Client: The only tyrosine in my target, a glutaredoxin family protein from Actinomycetota, sits on a helix at the site my nanobody is designed to cover.

The target sequence is: MSHRCGDRRRPAAFGNGQSEQGSPAPVSRGDVALSARVILIGKPGCHLCDVAREVVETVCAQTDNEWIELSLNDDPRLAARYADQVPVVLVDGAVHDVFRVNPQRLRAALA

The starting nanobody is: QVQLQESGGGLVQAGGSLRLSCAASERTYLINVMGWFRQAPGREREFLAQIAISSGSTYYAESVKDRTTISRDNAKNTVYLEMNNLNADDTGIYFCAAGFEAGSTREEDYDYWGQGTQVTVSS

Modelled complex:
Amino acid sequence: MSHRCGDRRRPAAFGNGQSEQGSPAPVSRGDVALSARVILIGKPGCHLCDVAREVVETVCAQTDNEWIELSLNDDPRLAARYADQVPVVLVDGAVHDVFRVNPQRLRAALA
Amino acid sequence: QVQLQESGGGLVQAGGSLRLSCAASERTYLINVMGWFRQAPGREREFLAQIAISSGSTYYAESVKDRTTISRDNAKNTVYLEMNNLNADDTGIYFCAAGFEAGSTREEDYDYWGQGTQVTVSS
Repeated sequence: MSHRCGDRRRPAAFGNGQSEQGSPAPVSRGDVALSARVILIGKPGCHLCDVAREVVETVCAQTDNEWIELSLNDDPRLAARYADQVPVVLVDGAVHDVFRVNPQRLRAALA
Repeated sequence: QVQLQESGGGLVQAGGSLRLSCAASERTYLINVMGWFRQAPGREREFLAQIAISSGSTYYAESVKDRTTISRDNAKNTVYLEMNNLNADDTGIYFCAAGFEAGSTREEDYDYWGQGTQVTVSS
């Protein structure tokens, strides 16, 4: 049972996609998902979620942090918990912002 | 299906220490926090400590924070609880729990639970 909090940060799965801005990887890459400090929860057709995604992507790239995106449609527990709140951004497992993501607040939380 | 297995319970002398382990059977993105609760006979489960999986940030119940440490070994998918200076009031069943959202101390916010391990403190 090997999971690494540290993961190969800078080379990050260099042997796979190499794309840091590509589509969020499926959770089948468990080591990356378990090491990501930032989680964005959204749903299809959500304009606020698209705006939040751009902020998260930009700030995480600037601060060298990994992030993942989850959809309410992917897991009924997410839907039950967050249906009325998306987009939701969690930092280190705790809710950081809902609906709108402030880039400066997110950057400060990741410092 | 994620399963949590506690170990390390048993009989401990008053003034002694306990060190419990909880191994998760698999990793999943739905587990962002793991923590420990305990339950004395006839009482409700009491939150003790939690640790955020990605950052290692910890949070402790006020009643035990001065003598308790929670830690995690990500390579083994395992969390540990160490508690020092035990007394008879620490006797109970200790449960490992895991959930998605860190920060809550309520048992209903944790989705996965171990079976519990008995700790008995003797004089």

Residues are numbered sequentially along each chain, without an antibody scheme. How does the design sit?

Consultant: Every structure and binding effect here is computed rather than measured. That tyrosine is the target's Tyr82. From the binder's CDR3, Glu101 hydrogen-bonds to it, while Phe100 nestles among the target's Ile39, Ile41, Leu70, Leu78, Tyr82 and Leu90. CDR1 and CDR2 touch neighbouring surface. Substitutions are always in the binder, and each variant is compared with the template, the best design up to that point.

Client: Suppose someone swaps in L30N, I31L, N32F and A102L. Is that a predicted upgrade?

Consultant: No, a large downgrade. In the template, CDR1's Leu30 rests against the target's Asp75 and Leu78, Ile31 has no steady contact, and Asn32 grazes the surface. CDR3's Ala102 forms a backbone hydrogen bond with the target's Gly93. The variant has no reliable placement, and no single substitution can be blamed.

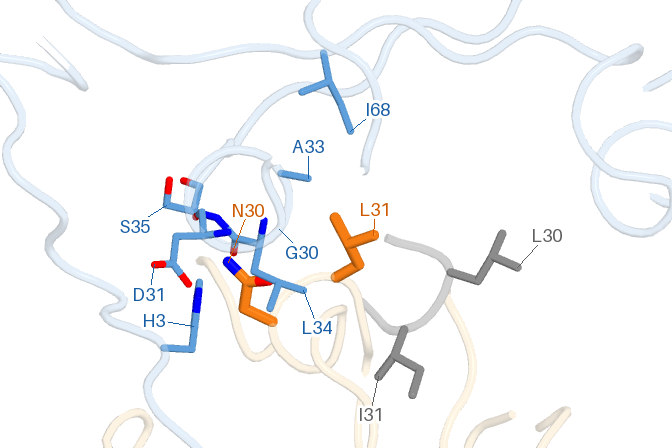
L30N and I31L laid onto the template's pose near target Ala33, Leu34 and Ile68, with old side chains gray, new ones orange and target residues blue. Here and below, any dashes link polar atoms that lie close in one sampled model; the text counts only contacts that most of the models share.

Client: Is L30I alone predicted to improve on the template?

Consultant: No, it is a long step backward. Isoleucine is as hydrophobic as leucine but branches nearer the backbone, which may fit poorly beside the target's Asp75 and Leu78 in this template. Without a dependable pose, that remains a guess.

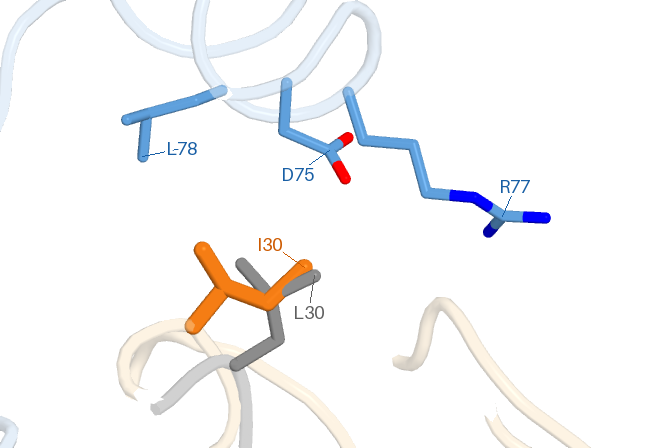
L30I beside target Asp75, Arg77 and Leu78.

Client: What's the verdict on T28V?

Consultant: Unfavourable, with weaker predicted binding. CDR1's Thr28 only brushes the target's Leu34, and valine replaces its hydroxyl with a methyl. The pose becomes uncertain, which so slight a contact doesn't explain.

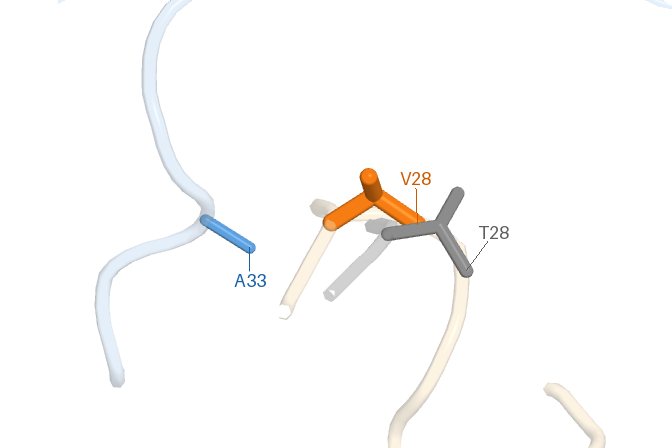
T28V near target Ala33.

Client: Might T28V with Y29R, F100I and E101D be expected to bind more poorly?

Consultant: Yes, much poorer binding is expected, with no clear pose. The binder loses Tyr29's ring against the target's Leu70 and Phe100's ring in the hydrophobic patch. Aspartate also has less reach than Glu101, which bonds to the target's Arg81 and Tyr82. Any of these could contribute.

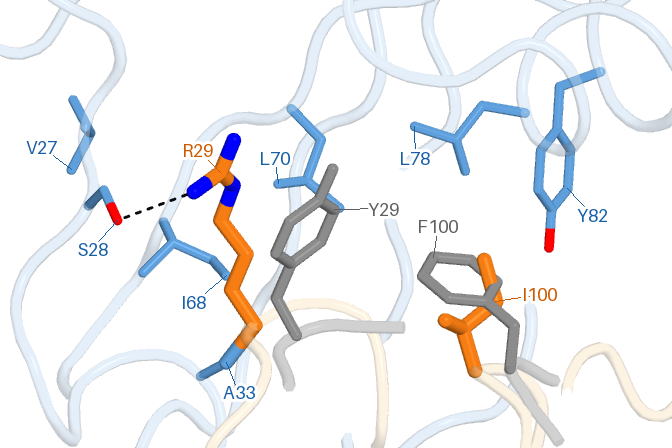
Y29R and F100I with target Ile68, Leu70, Leu78 and Tyr82.

Client: Suppose S54R goes in. Would that be an upgrade?

Consultant: Yes, a predicted upgrade. CDR2's Ser54 hardly reaches the target. Arginine hydrogen-bonds to the backbone of the target's Ala33, Leu34 and Ala36 and lies against its Asp92. A long side chain with several hydrogen-bond donors plausibly suits the exposed carbonyls where a helix ends. This variant becomes the template.

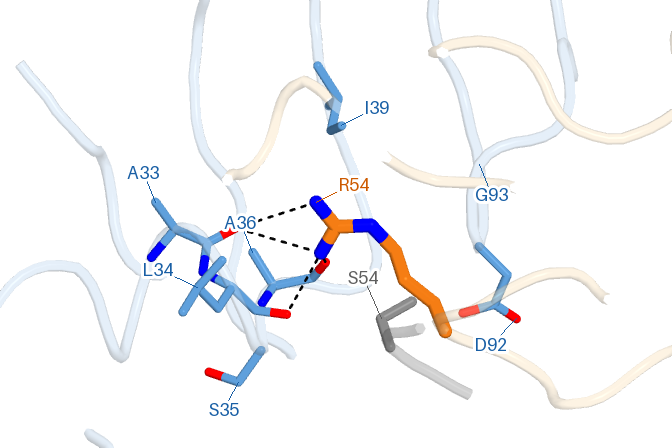
S54R among target Ala33, Leu34, Ala36 and Asp92.

Client: Is the S55P variant predicted to be an improvement?

Consultant: No, a step backward. Proline touches the target's Asp92 just as serine does, but contacts elsewhere reshuffle. Despite some gains, the binder's Arg54 leaves that aspartate and its Phe100 leaves the target's Ile39. Proline may constrain CDR2 awkwardly.

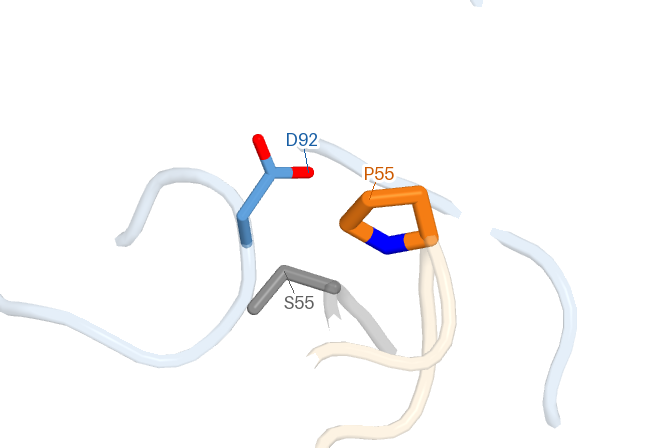
S55P next to target Asp92.

Client: What's the verdict on T28V, L30I, N32S and S55G together?

Consultant: Favourable: predicted binding improves, and all four carry forward. The pose shifts. Val28 now meets the target's Leu34, and Ile30 lies against its Leu70 and Asp75. Ser32 keeps contact with the target's Gly93, while Gly55 gives up the contact with its Asp92. T28V and L30I each hurt the starting design alone, so their effects appear to depend on their surroundings, which now include Arg54. No one substitution earns the credit.

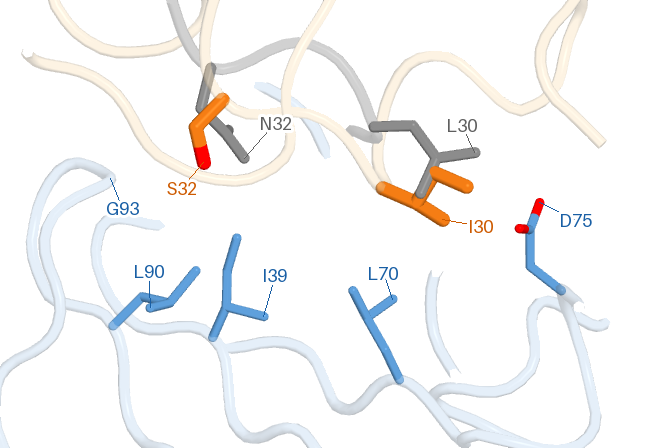
L30I and N32S with target Ile39, Leu70, Asp75, Leu90 and Gly93.

Client: Might S32D, E101S, A102V and Y112M be expected to weaken binding?

Consultant: Yes, a much weaker interaction is predicted, and the binder finds no settled position. Serine cannot reproduce Glu101's salt bridge with the target's Arg81, and methionine lacks the hydroxyl that lets CDR3's Tyr112 bond to the target's Asp75. Asp32 also brings charge near hydrophobic surface. These possible costs can't be separated.

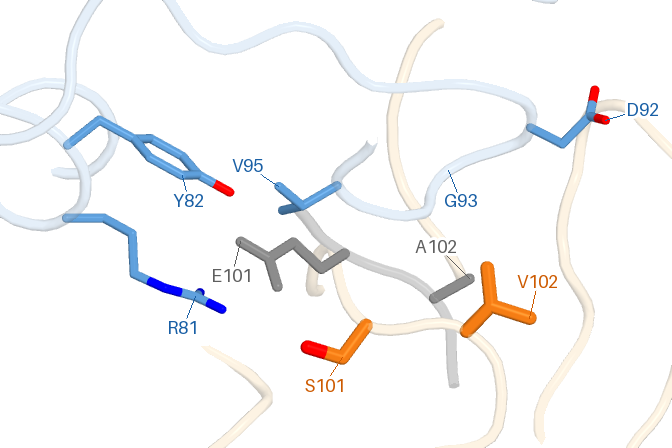
E101S and A102V laid onto the template's pose near target Arg81, Tyr82, Gly93 and Val95.

Client: Suppose someone makes only A102V. An upgrade?

Consultant: Yes, the prediction is an upgrade, giving a new template. Valine keeps alanine's backbone hydrogen bond and contact with the target's Gly93. The differences lie elsewhere in CDR3: Glu101 loses its salt bridge with the target's Arg81, but Asp109 forms one, and Glu108's backbone bonds to the same arginine. Valine's branching may steady a useful loop shape.

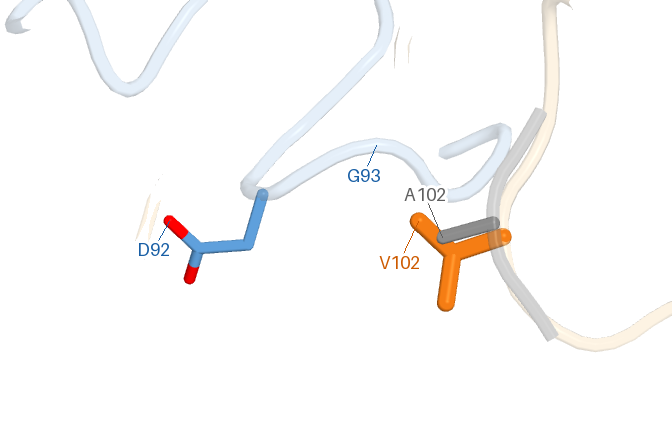
A102V beside target Asp92 and Gly93.

Client: Is S32P predicted to improve on that template?

Consultant: No, it is a major step backward. Ser32 lightly touches the target's Ile39, Leu90 and Gly93, and the proline variant has no trustworthy pose. Those faint contacts explain little, but proline removes a backbone hydrogen-bond donor and could distort CDR1.

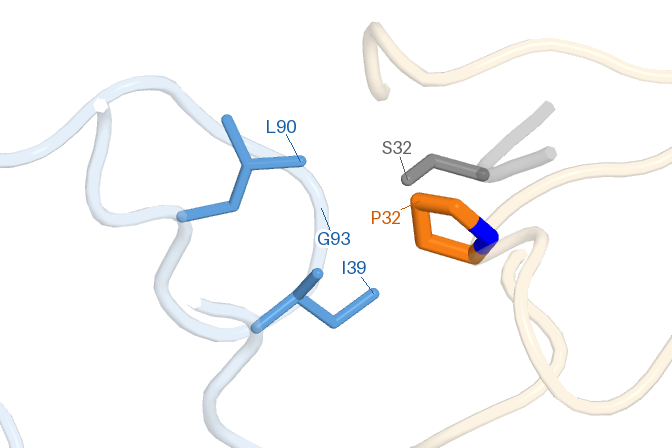
S32P near target Ile39, Leu90 and Gly93.

Client: What's the verdict on V102Y, D111E and Y112K?

Consultant: Strongly unfavourable for predicted binding, with the placement unresolved. Tyrosine adds bulk where Val102 sits against the target's Gly93. Glutamate lengthens Asp111, which engages the target's Arg77 and Arg81, and lysine puts positive charge where Tyr112 lies against that Arg77. Crowding and repulsion are both plausible, though neither is isolated.

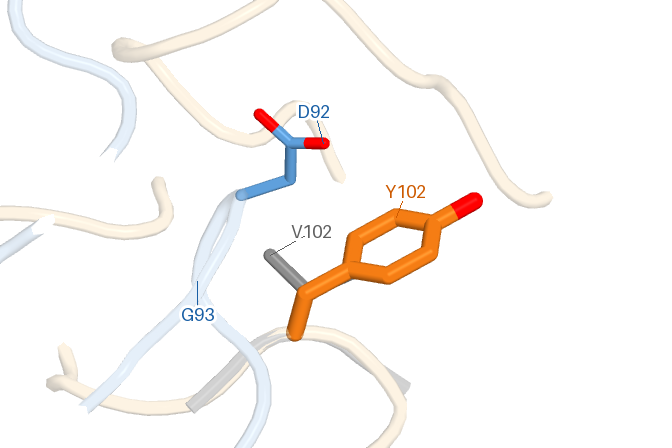
V102Y beside target Asp92 and Gly93.

Client: Might the S32R variant be expected to bind more poorly?

Consultant: Yes, poorer binding is expected. Unlike serine, arginine hydrogen-bonds to the backbone of the target's Ala36, and it presses more firmly against Ile39 and Gly93 there. But the pose shifts: the binder's Val28 leaves the target's Leu34, Tyr29 leaves the target's Leu70, and Arg54 approaches the target's like-charged Arg37. The local gain seems to cost more elsewhere.

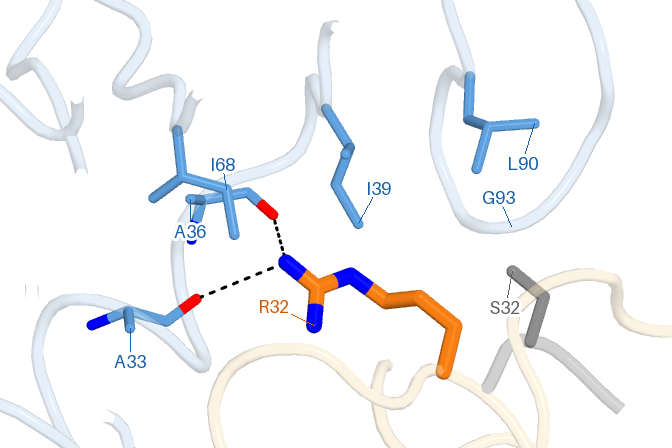
S32R among target Ala36, Ile39 and Gly93.

Client: Suppose F100Y is swapped in. Is that an upgrade?

Consultant: No, a predicted downgrade. Tyrosine keeps phenylalanine's contacts with the target's Arg77, Leu78, Arg81 and Tyr82, and adds a hydrogen bond to the backbone of that leucine. Yet the binder's Arg27, Ile30 and Glu101 each lose a contact. Accommodating the hydroxyl may nudge those residues out of place, and burying a polar group has its own price.

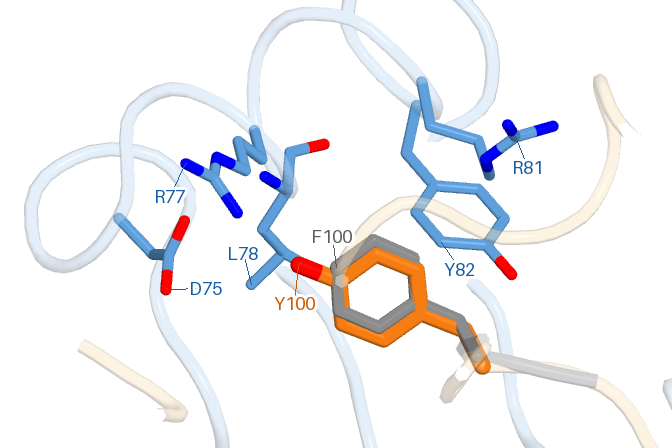
F100Y against target Arg77, Leu78, Arg81 and Tyr82.

Client: Is a variant with R54E, Y110P, D111P and Y112K predicted to be an improvement?

Consultant: No, it falls far behind and yields no credible pose. Glutamate cannot donate Arg54's hydrogen bonds to the target's backbone. Tyr110 has no steady contact to lose, but consecutive prolines could reshape CDR3. The Asp111 salt bridge with the target's Arg81 and the Tyr112 hydroxyl also go, so the cause may be shared.

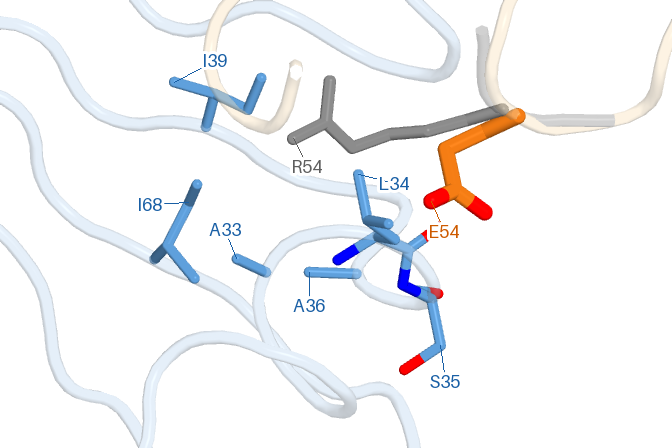
R54E laid onto the template's pose near target Ala33, Leu34, Ala36 and Ile39.

Client: What's the verdict on I30K?

Consultant: Very unfavourable, with much weaker predicted binding. Ile30 touches the target's Leu70 and Asp75. Lysine might seem a partner for that aspartate, but no convincing pose emerges. Its charge probably suits neither the target's nearby leucines nor its Arg77.

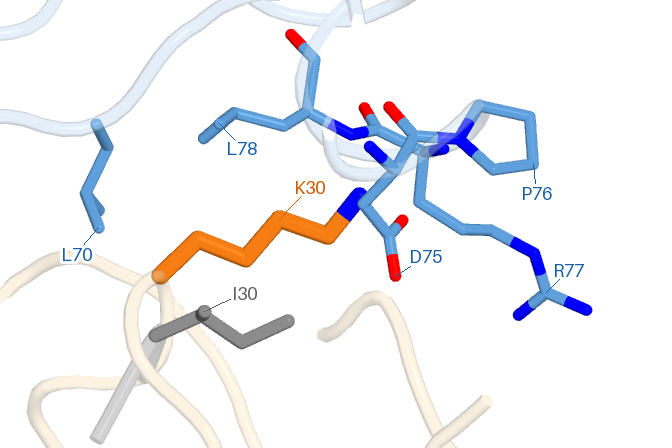
I30K near target Leu70, Asp75, Arg77 and Leu78.

Client: Might I31V, V33A and I53W together be expected to bind more poorly?

Consultant: No; they should bind better in the prediction, and all three enter the template. CDR1 positions 31 and 33 make no steady contact before or after. In CDR2, Ile53 only skims the target's Leu34, whereas tryptophan's broad ring settles against it. Arg54 also gains contacts with the target's Leu34, Ala36 and Asp92. Better coverage of that leucine is a reasonable explanation, but the two smaller side chains could help indirectly.

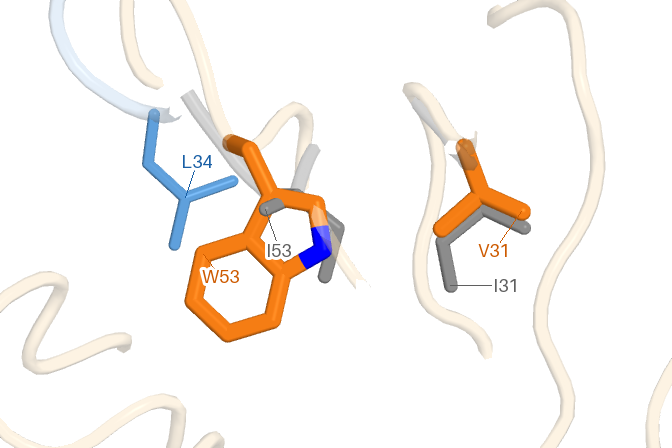
I53W and I31V with target Leu34.

Client: Suppose someone swaps in S32F. Would binding get an upgrade?

Consultant: No, a steep downgrade is predicted. Ser32 touches the target's Gly93, while phenylalanine reaches its Ile39, Tyr82 and Leu90. Meanwhile the binder's Phe100 and Glu101 lose interactions with that tyrosine, and Ile30 leaves the target's Leu70. The new ring appears to compete for space with residues that already fit.

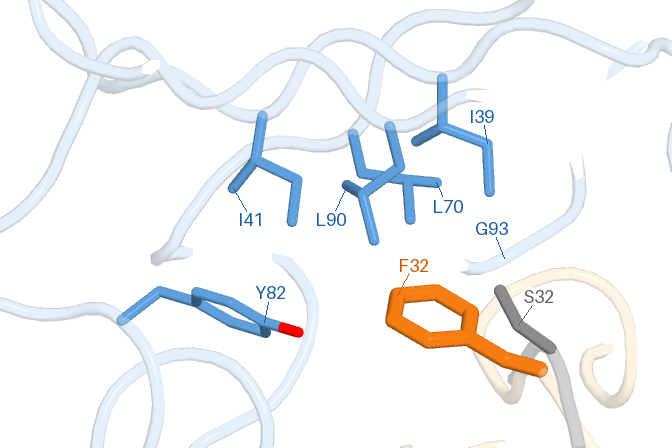
S32F among target Ile39, Tyr82 and Leu90.

Client: Is Y29P predicted to be an improvement on the template?

Consultant: No, a big step backward. Tyr29 rests against the target's Ala33 and Leu70, whereas proline only grazes that area. The pose moves, Arg27 loses its hydrogen bond to the backbone of the target's Asp74, and Arg54 loses contacts too. Both the missing ring and a constrained CDR1 could be responsible.

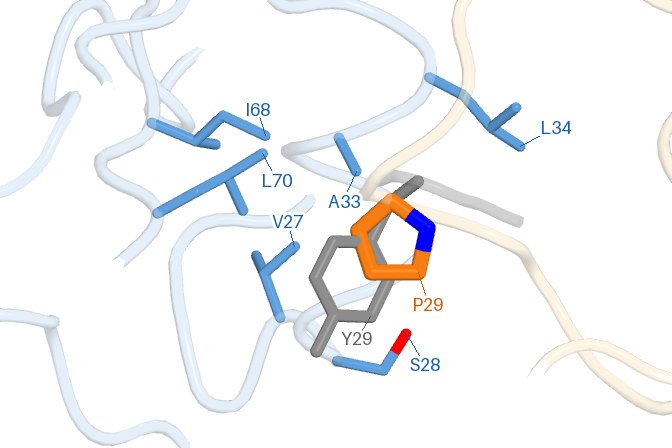
Y29P near target Ala33, Ile68 and Leu70.

Client: Which design comes out best overall?

Consultant: The one carrying T28V, L30I, I31V, N32S, V33A, I53W, S54R, S55G and A102V. It is predicted to bind far better than the starting nanobody, and its interface is modelled with confidence.

Its sequence is: QVQLQESGGGLVQAGGSLRLSCAASERVYIVSAMGWFRQAPGREREFLAQIAWRGGSTYYAESVKDRTTISRDNAKNTVYLEMNNLNADDTGIYFCAAGFEVGSTREEDYDYWGQGTQVTVSS

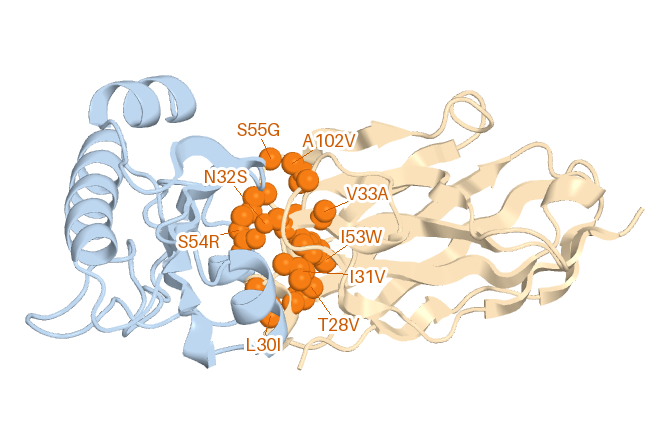
The whole final complex, with the target pale blue, the binder pale orange and side chains that differ from the start as orange spheres.

Client: So what does this target want from a binder?

Consultant: The predictions favor phenylalanine at binder position 100 against the target's Leu78 and Tyr82, and valine at 102, with its backbone bonded to the target's Gly93. At 54 they favor arginine, donating hydrogen bonds to the backbone of the target's Ala33 and Ala36. The binder's Tyr29 and a hydrophobic residue at 30 cover the target's Leu70, while Val28 and Trp53 cover its Leu34, though those two are supported only in combination with other substitutions.

Polar contacts complete the modelled interface. The binder's Asp109 and Asp111 pair with the target's Arg81, Glu101 bonds to the target's Tyr82, and Tyr112 to the target's Asp75. None of these binder positions is varied alone, so their individual worth is less certain.

The predictions favor keeping binder position 32 small and polar, and avoiding proline at 29, 32 and 55, lysine at 30 and an added hydroxyl at 100. Above all, they disfavor a new contact that dislodges established ones.